Fitting a helical minibinder to an ArsR-type protein

The chemical problem at this site is to cover nonpolar side chains on the target's helices while accommodating the charged groups and exposed backbone beside them. The target is an HTH arsR-type domain-containing protein from Pseudomonadota, and the binder has 83 residues. Every structure and binding effect described here is predicted by computation, not measured.

Target sequence: MLESDVQPLSAGQVEDVAEVFRLLGEPNRLRIVLACLDGAHEVGEIVERLGLSQSLTSHHLRLLRTARILRAERRGRHVAYALDDDHVRDVVANMVAHLTEAHDHHGHSHPPHDGDLDQSEGAER

Starting binder: SEEEEEEEELERALEKLVEAMEKFLETVEEEAKNSGDPQIVRVYKAILAFALYAMLYYVRENGGDEELVRRLESLMEELAKIS

Structure prediction before any mutation:
Amino acid sequence: MLESDVQPLSAGQVEDVAEVFRLLGEPNRLRIVLACLDGAHEVGEIVERLGLSQSLTSHHLRLLRTARILRAERRGRHVAYALDDDHVRDVVANMVAHLTEAHDHHGHSHPPHDGDLDQSEGAER
Amino acid sequence: SEEEEEEEELERALEKLVEAMEKFLETVEEEAKNSGDPQIVRVYKAILAFALYAMLYYVRENGGDEELVRRLESLMEELAKIS
């Protein structure tokens, strides 16, 4: 039996990857994501650093959070945003695995969890 | 037929992905010129290069549109120029 057949790449998987690139192709959203690469930042910090309006920045953060490019971290009464690196990597890696028949999982197998917004993001080893 | 509809949906999705990658590349190029952090730009280039390589492989293996292949190859060449 051919259980090792390469499954066809679905339009939905391709569209998920396209959505990530489309969101990041807007310069202000890219700058927001780049500002969050070194750790979690509150809206006010991002607004100050980038010189954007608060309403525009909050709008972009909602889009990036909904698409799981960023994740929200609660810090007391405040919310900070950091890159949701695992989700973005998973979306691209799933597409690549279907296309290239890559053999290996690189590094550790980490089970992805949806909705890990309660979790304080410590350094994951 | 259902196979033709699925192939047309996939081709439309691939076109959207290429367009999104083209726009993303333009933005990365601009950030690289405007003093974006080079290490951060390199991370985003690696992700895009990996996705482009995988797409090129898939399209070639499945007899895909030659115009799509050329667009992906052009993106790969332009991505390689960003330092």
């Amino acid at each position: 039996m051919l259980e090792s057949d390469v499954q066809p790449l679905s339009a939905g998987q391709v569209e998920d990857v396209a959505e990530v690139f489309r969101l990041l192709g807007e310069p202000n959203r890219l700058r927001i994501v780049l500002a969050c690469l070194d750790g979690a930042h509150e809206v006010g910090e991002i607004v100050e650093r980038l010189g954007l309006s608060q309403s525009l920045t909050s709008h972009h953060l909602r889009l990036l959070r909904t698409a799981r490019i960023l994740r929200a971290e609660r810090r007391g009464r405040h919310v900070a945003y950091a890159l949701d690196d695992d989700h973005v990597r998973d979306v691209v890696a799933n597409m690549v695995a279907h296309l290239t028949e890559a053999h290996d999982h690189h590094g550790h197998s980490h089970p992805p969890h949806d909705g890990d917004l309660d979790q304080s993001e410590g350094a994951e080893r | 037929s259902e196979e033709e509809e699925e192939e047309e949906e996939l081709e439309r999705a691939l076109e959207k992905l290429v367009e999104a990658m083209e726009k993303f590349l333009e933005t990365v190029e601009e950030e690289a010129k405007n003093s974006g952090d080079p290490q951060i730009v390199r991370v985003y280039k690696a992700i895009l290069a990996f996705a482009l390589y995988a797409m090129l492989y898939y399209v070639r293996e499945n007899g895909g549109d030659e115009e799509l292949v050329r667009r992906l190859e052009s993106l790969m060449e332009e991505l390689a120029k960003i330092s």

At the start, the binder's first helix runs along the target from L9 to R31, and its second reaches target residues including L34 and L99. Each candidate is made from the best design so far, the parent, and compared with it.

1. With I40→Q and M55→S, predicted binding is much weaker. In the binder's second helix, I40 rests against target L34 and L37, while M55 grazes target M95 and L99. Both replacements put polar groups near nonpolar partners, a plausible cost. The candidate has no reliable pose, however, so its contacts are unknown. The starting design remains the parent.

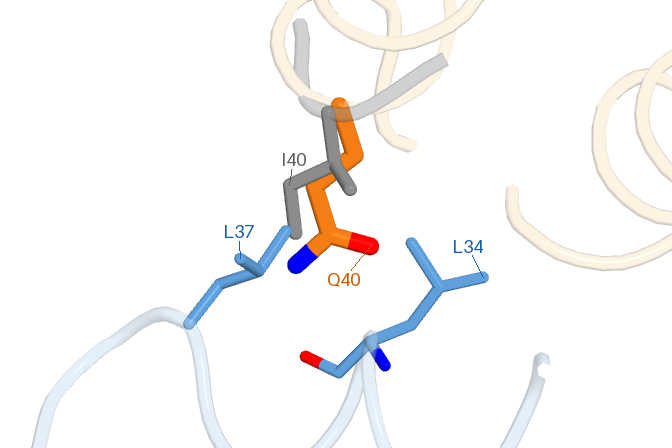
I40→Q near target L34 and L37, with the old side chain gray, the new one orange and target residues blue. Dashes in these pictures mark polar contacts in a single prediction; the description keeps to bonds found in a majority of the models.

2. The first-helix replacements A13→S, L17→R and A20→E also weaken predicted binding greatly. Binder L17 sits among target V14, V17, A18, F21 and M95, with A13 and A20 contacting the target on either side. Burying charge in this patch would be costly, but no dependable pose emerges and blame cannot be divided. All three are dropped.

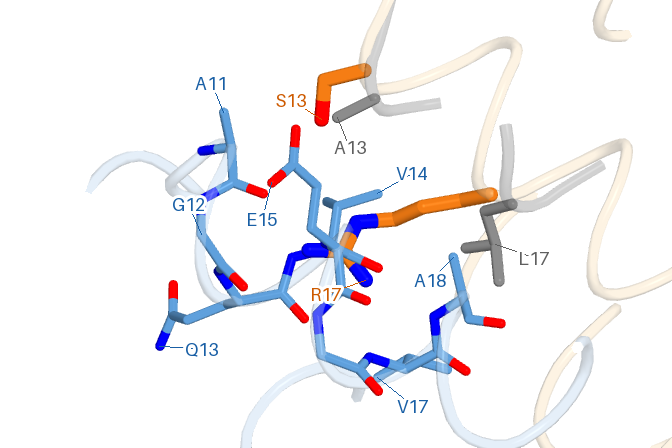
L17→R and A13→S beside the target stretch from A11 to A18.

3. Combining K16→D with N62→Y gives stronger predicted binding. In the binder's second helix, Y62 lies against target P8, where asparagine had no lasting partner. The pose shifts: binder Y58 gains P8 and a hydrogen bond to the target's L9 backbone, while binder F50 and Y58 lose target V96 and L99, respectively. Aromatic rings pack well on proline, which may explain the gain. In the first helix, K16 only brushed target E15 and A18; D16 presses against E15 despite their like charges. Neither replacement is tested alone, and both enter the parent.

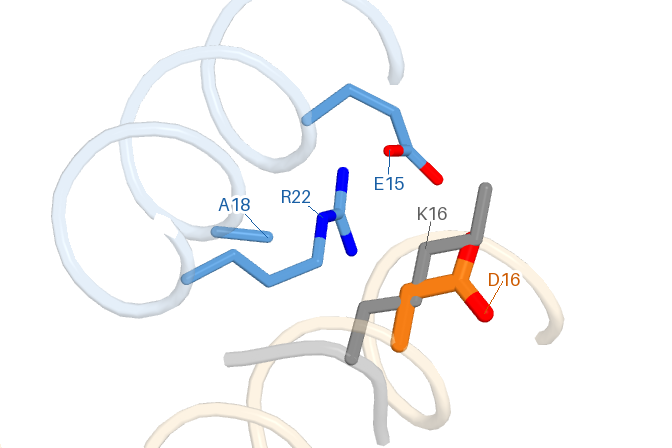
K16→D with target E15, A18 and R22.

4. A20→F with Y57→V makes predicted binding far weaker. Binder A20 fits against target A18, while binder Y57 has no regular contact in this parent. Phenylalanine may be too large for the alanine's space, though no trustworthy pose is available to show it. The parent stands.

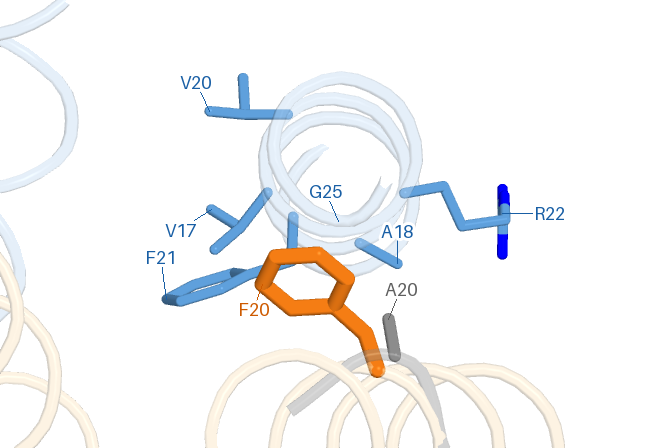
A20→F with target A18, F21 and R22.

5. For R12→S, A20→P and Y57→H, predicted binding is again much weaker, with no settled pose. Binder R12 only skims target E15, and Y57 has no steady partner. Proline at binder position 20 would remove a backbone hydrogen bond and could bend the helix where it meets target A18, but that is an inference from a triple change. None is kept.

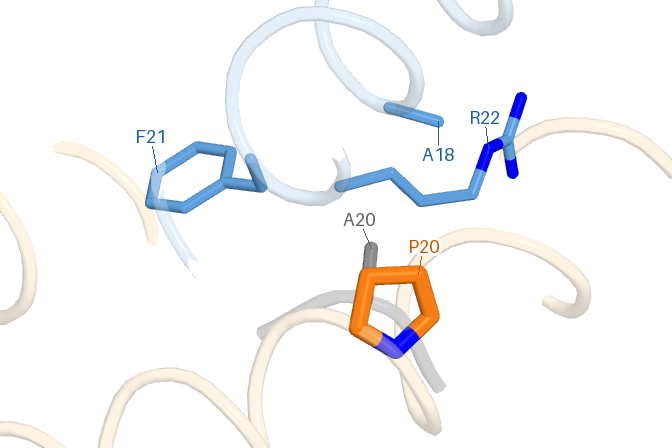
A20→P with target A18, F21 and R22.

6. E61→K leaves predicted binding about the same. The binder's second-helix glutamate has no consistent contact; in a shifted pose, the lysine hydrogen-bonds to the backbone of target S4. A bond to an exposed loop may gain little over bonding to water. The parent is unchanged.

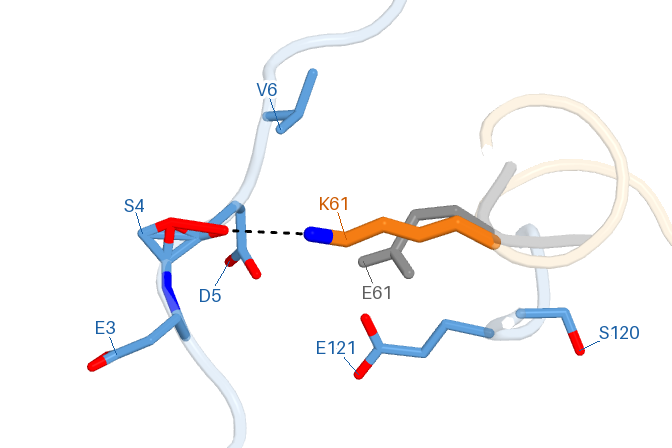
E61→K near target E3, S4, D5 and V6.

7. On its own, A20→M yields far weaker predicted binding. The methionine keeps target A18 and reaches R22, and binder Y57 picks up target V6, but binder D16 loses contact with target E15. A longer side chain may prop the helices apart. A need for a small, helix-friendly residue would fit the glutamate, phenylalanine and proline candidates too. Alanine stays.

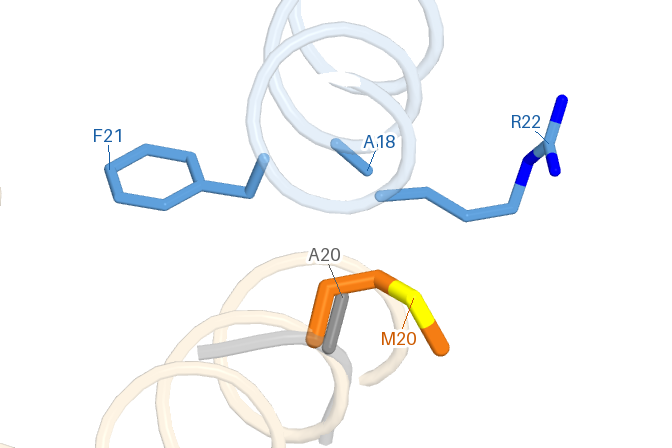
A20→M with target A18, F21 and R22.

8. L10→M and Y53→R make no clear difference to predicted binding. In the binder's first helix, methionine settles against target S10, A11 and V14, which leucine touches only lightly. Binder position 53 has no steady contact with either side chain. Closer packing at this edge brings no evident net benefit, and the parent is retained.

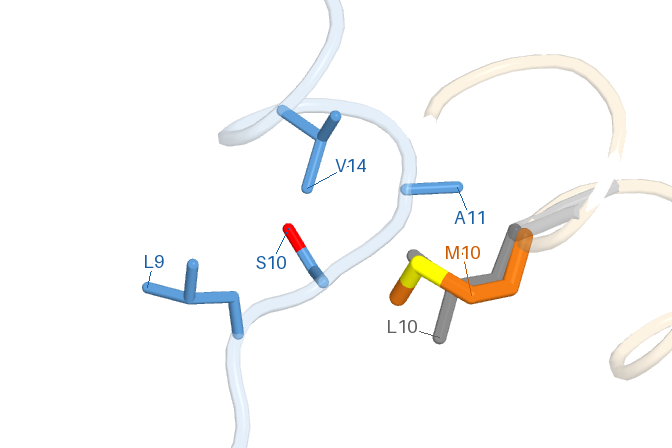
L10→M with target L9, S10, A11 and V14.

9. Under D16→E and T27→S, predicted binding is weaker. Binder E16 trades the like-charge contact with target E15 for a salt bridge to target R22. Binder S27 preserves threonine's hydrogen bond to the target G25 backbone and also packs there. These changes look favorable, so the contacts do not explain the result. The pair is set aside.

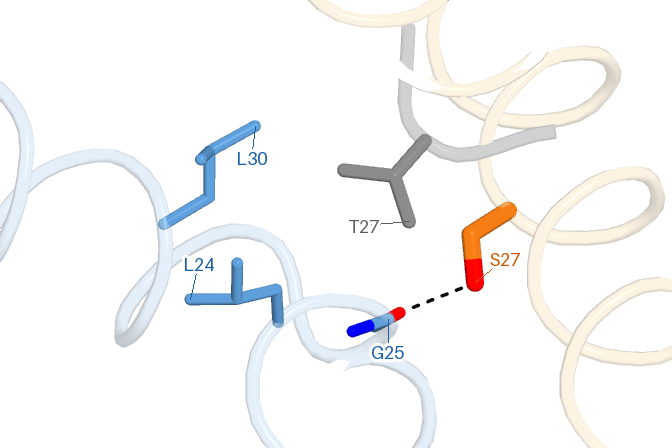
T27→S with target L24, G25 and L30.

10. F50→N together with E61→K strengthens predicted binding. Binder position 50, in the second helix, has no steady target contact before or after, and K61 merely brushes target V6. Since E61→K alone was neutral on this same parent, the gain points to F50→N or to the combination, though the contacts offer no clear reason. Both are carried forward.

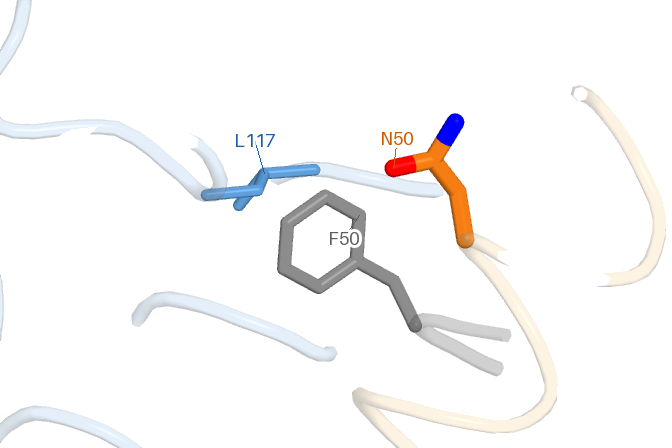
F50→N with target L117.

11. The single replacement Y44→M produces stronger predicted binding. In the binder's second helix, tyrosine hydrogen-bonds to the target L24 backbone and leans on L30. Methionine gives up both and lies against target G25, while binder I47 gains L30. A slimmer, flexible nonpolar chain may let the helix seat better, outweighing the lost bond. This candidate becomes the parent.

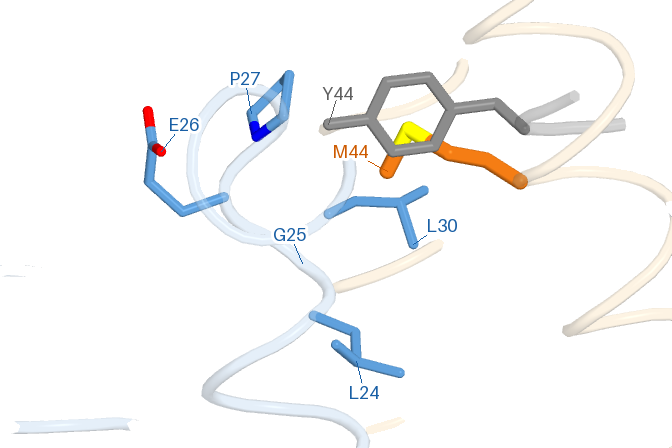
Y44→M with target L24, G25, P27 and L30.

12. With F24→Y, M44→Q and N50→R, predicted binding turns weaker. Binder Y24 keeps target F21 and L24 but loses G25. Binder Q44 moves from G25 to target L30, which binder I47 loses; R50 has no steady partner, and binder A54 gains target M95. Adding polar groups to a nonpolar patch is a likely cost, although no replacement is isolated. The parent holds.

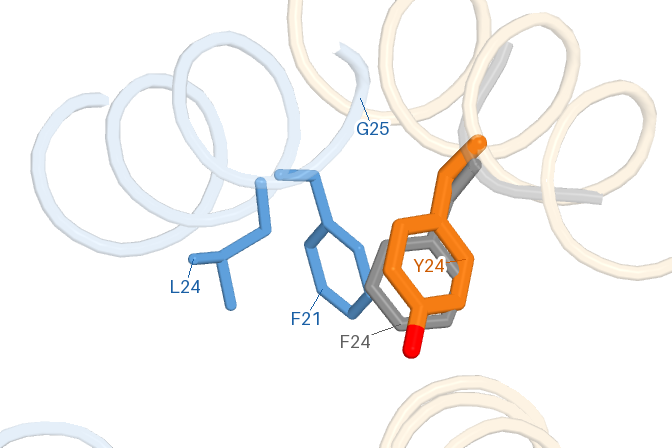
F24→Y with target F21, L24 and G25.

13. L10→Y, F24→T and A46→W leave predicted binding much weaker. Binder W46 reaches target M95, H98 and L99 and hydrogen-bonds to H98, where alanine had no steady contact. Binder Y10 rests on target S10 and A11, and binder positions 40 and 44 gain target P27. Yet binder T24 loses target L24, and binder V43 loses target L34. The new contacts may not repay the loss of a central phenyl ring. All three are discarded.

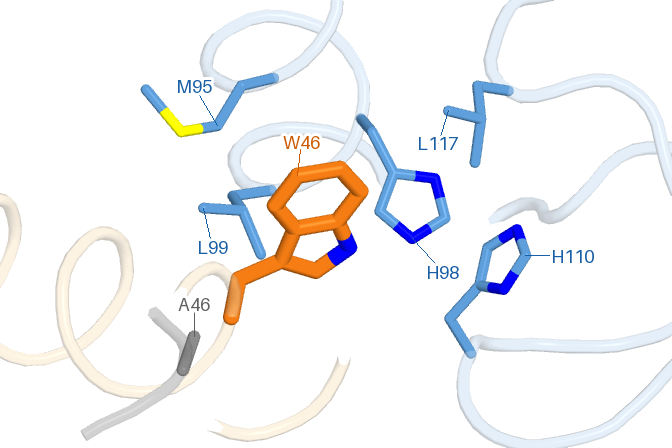
A46→W with target M95, H98 and L99.

14. E3→P, T27→S and I40→L bring stronger predicted binding. Binder L40 keeps isoleucine's contacts with target L30 and R31 and adds P27. Binder S27 retains the backbone hydrogen bond to target G25, with its packing moving from P27 to G25. Binder position 3 stays clear of the target. Leucine's shape may suit this patch, but credit is shared, and T27→S also appeared in candidate 9. All three join the parent.

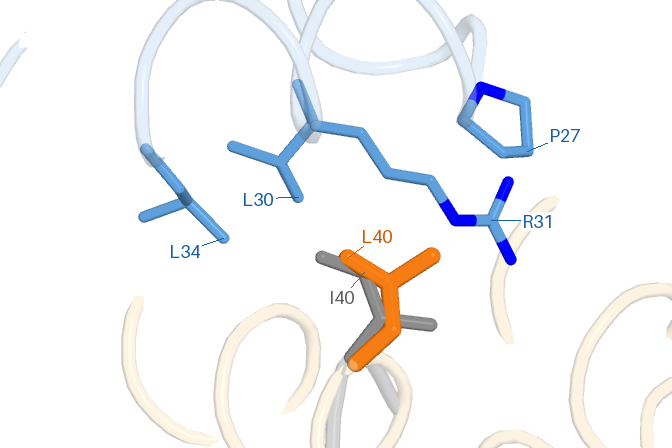
I40→L with target P27, L30, R31 and L34.

15. After A13→F and M55→V, predicted binding is weaker. Binder F13 meets the same target residues as alanine: A11, V14 and E15. Binder V55 loses methionine's faint contact with target L9. Binder L10 gains target V14, while binder D16 loses its packing on E15. The ring may crowd a close approach between helices, though the valine could also matter. Neither is kept.

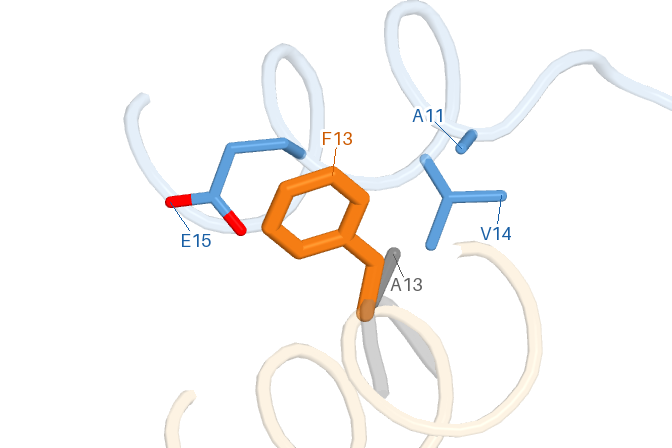
A13→F with target A11, V14 and E15.

16. L14→F has essentially no effect on predicted binding. Either side chain on the binder's first helix rests against target V14, so the ring appears to be tolerated without finding another partner. Leucine remains.

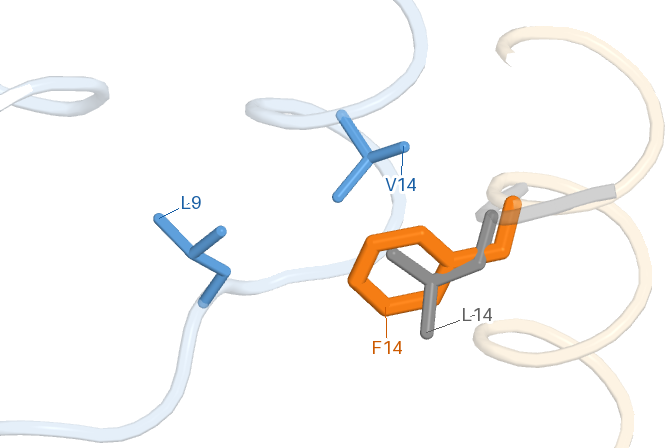
L14→F with target L9 and V14.

Candidate 14 is the best design overall, with a confidently modelled interface and far stronger predicted binding than the start. It carries E3→P, K16→D, T27→S, I40→L, Y44→M, F50→N, E61→K and N62→Y.

Final binder: SEPEEEEEELERALEDLVEAMEKFLESVEEEAKNSGDPQLVRVMKAILANALYAMLYYVRKYGGDEELVRRLESLMEELAKIS

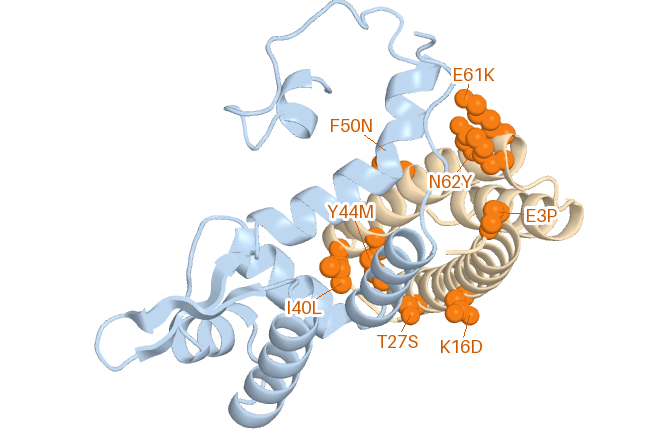
The final complex, with the target pale blue, the binder pale orange and the side chains that differ from the start as orange spheres.

The predictions favor a nonpolar core: binder L17 against target V14, V17 and A18, and binder M21, F24, I47 and L48 around target F21. Beside it, they favor aliphatic chains at binder 40, 43 and 44, covering target P27, L30 and L34. At the margins, the final model has a small hydroxyl at binder 27 bonding to the target G25 backbone, binder E31 and D37 pairing with target R31, and binder Y58 and Y62 on target P8. Most of these positions are never varied alone; the clearest evidence supports methionine over tyrosine at binder 44 and alanine at binder 20. The predictions argue against bulk or proline at 20 and, less firmly, against a large ring at binder 13 or polar replacements at binder 17, 24, 40 and 44.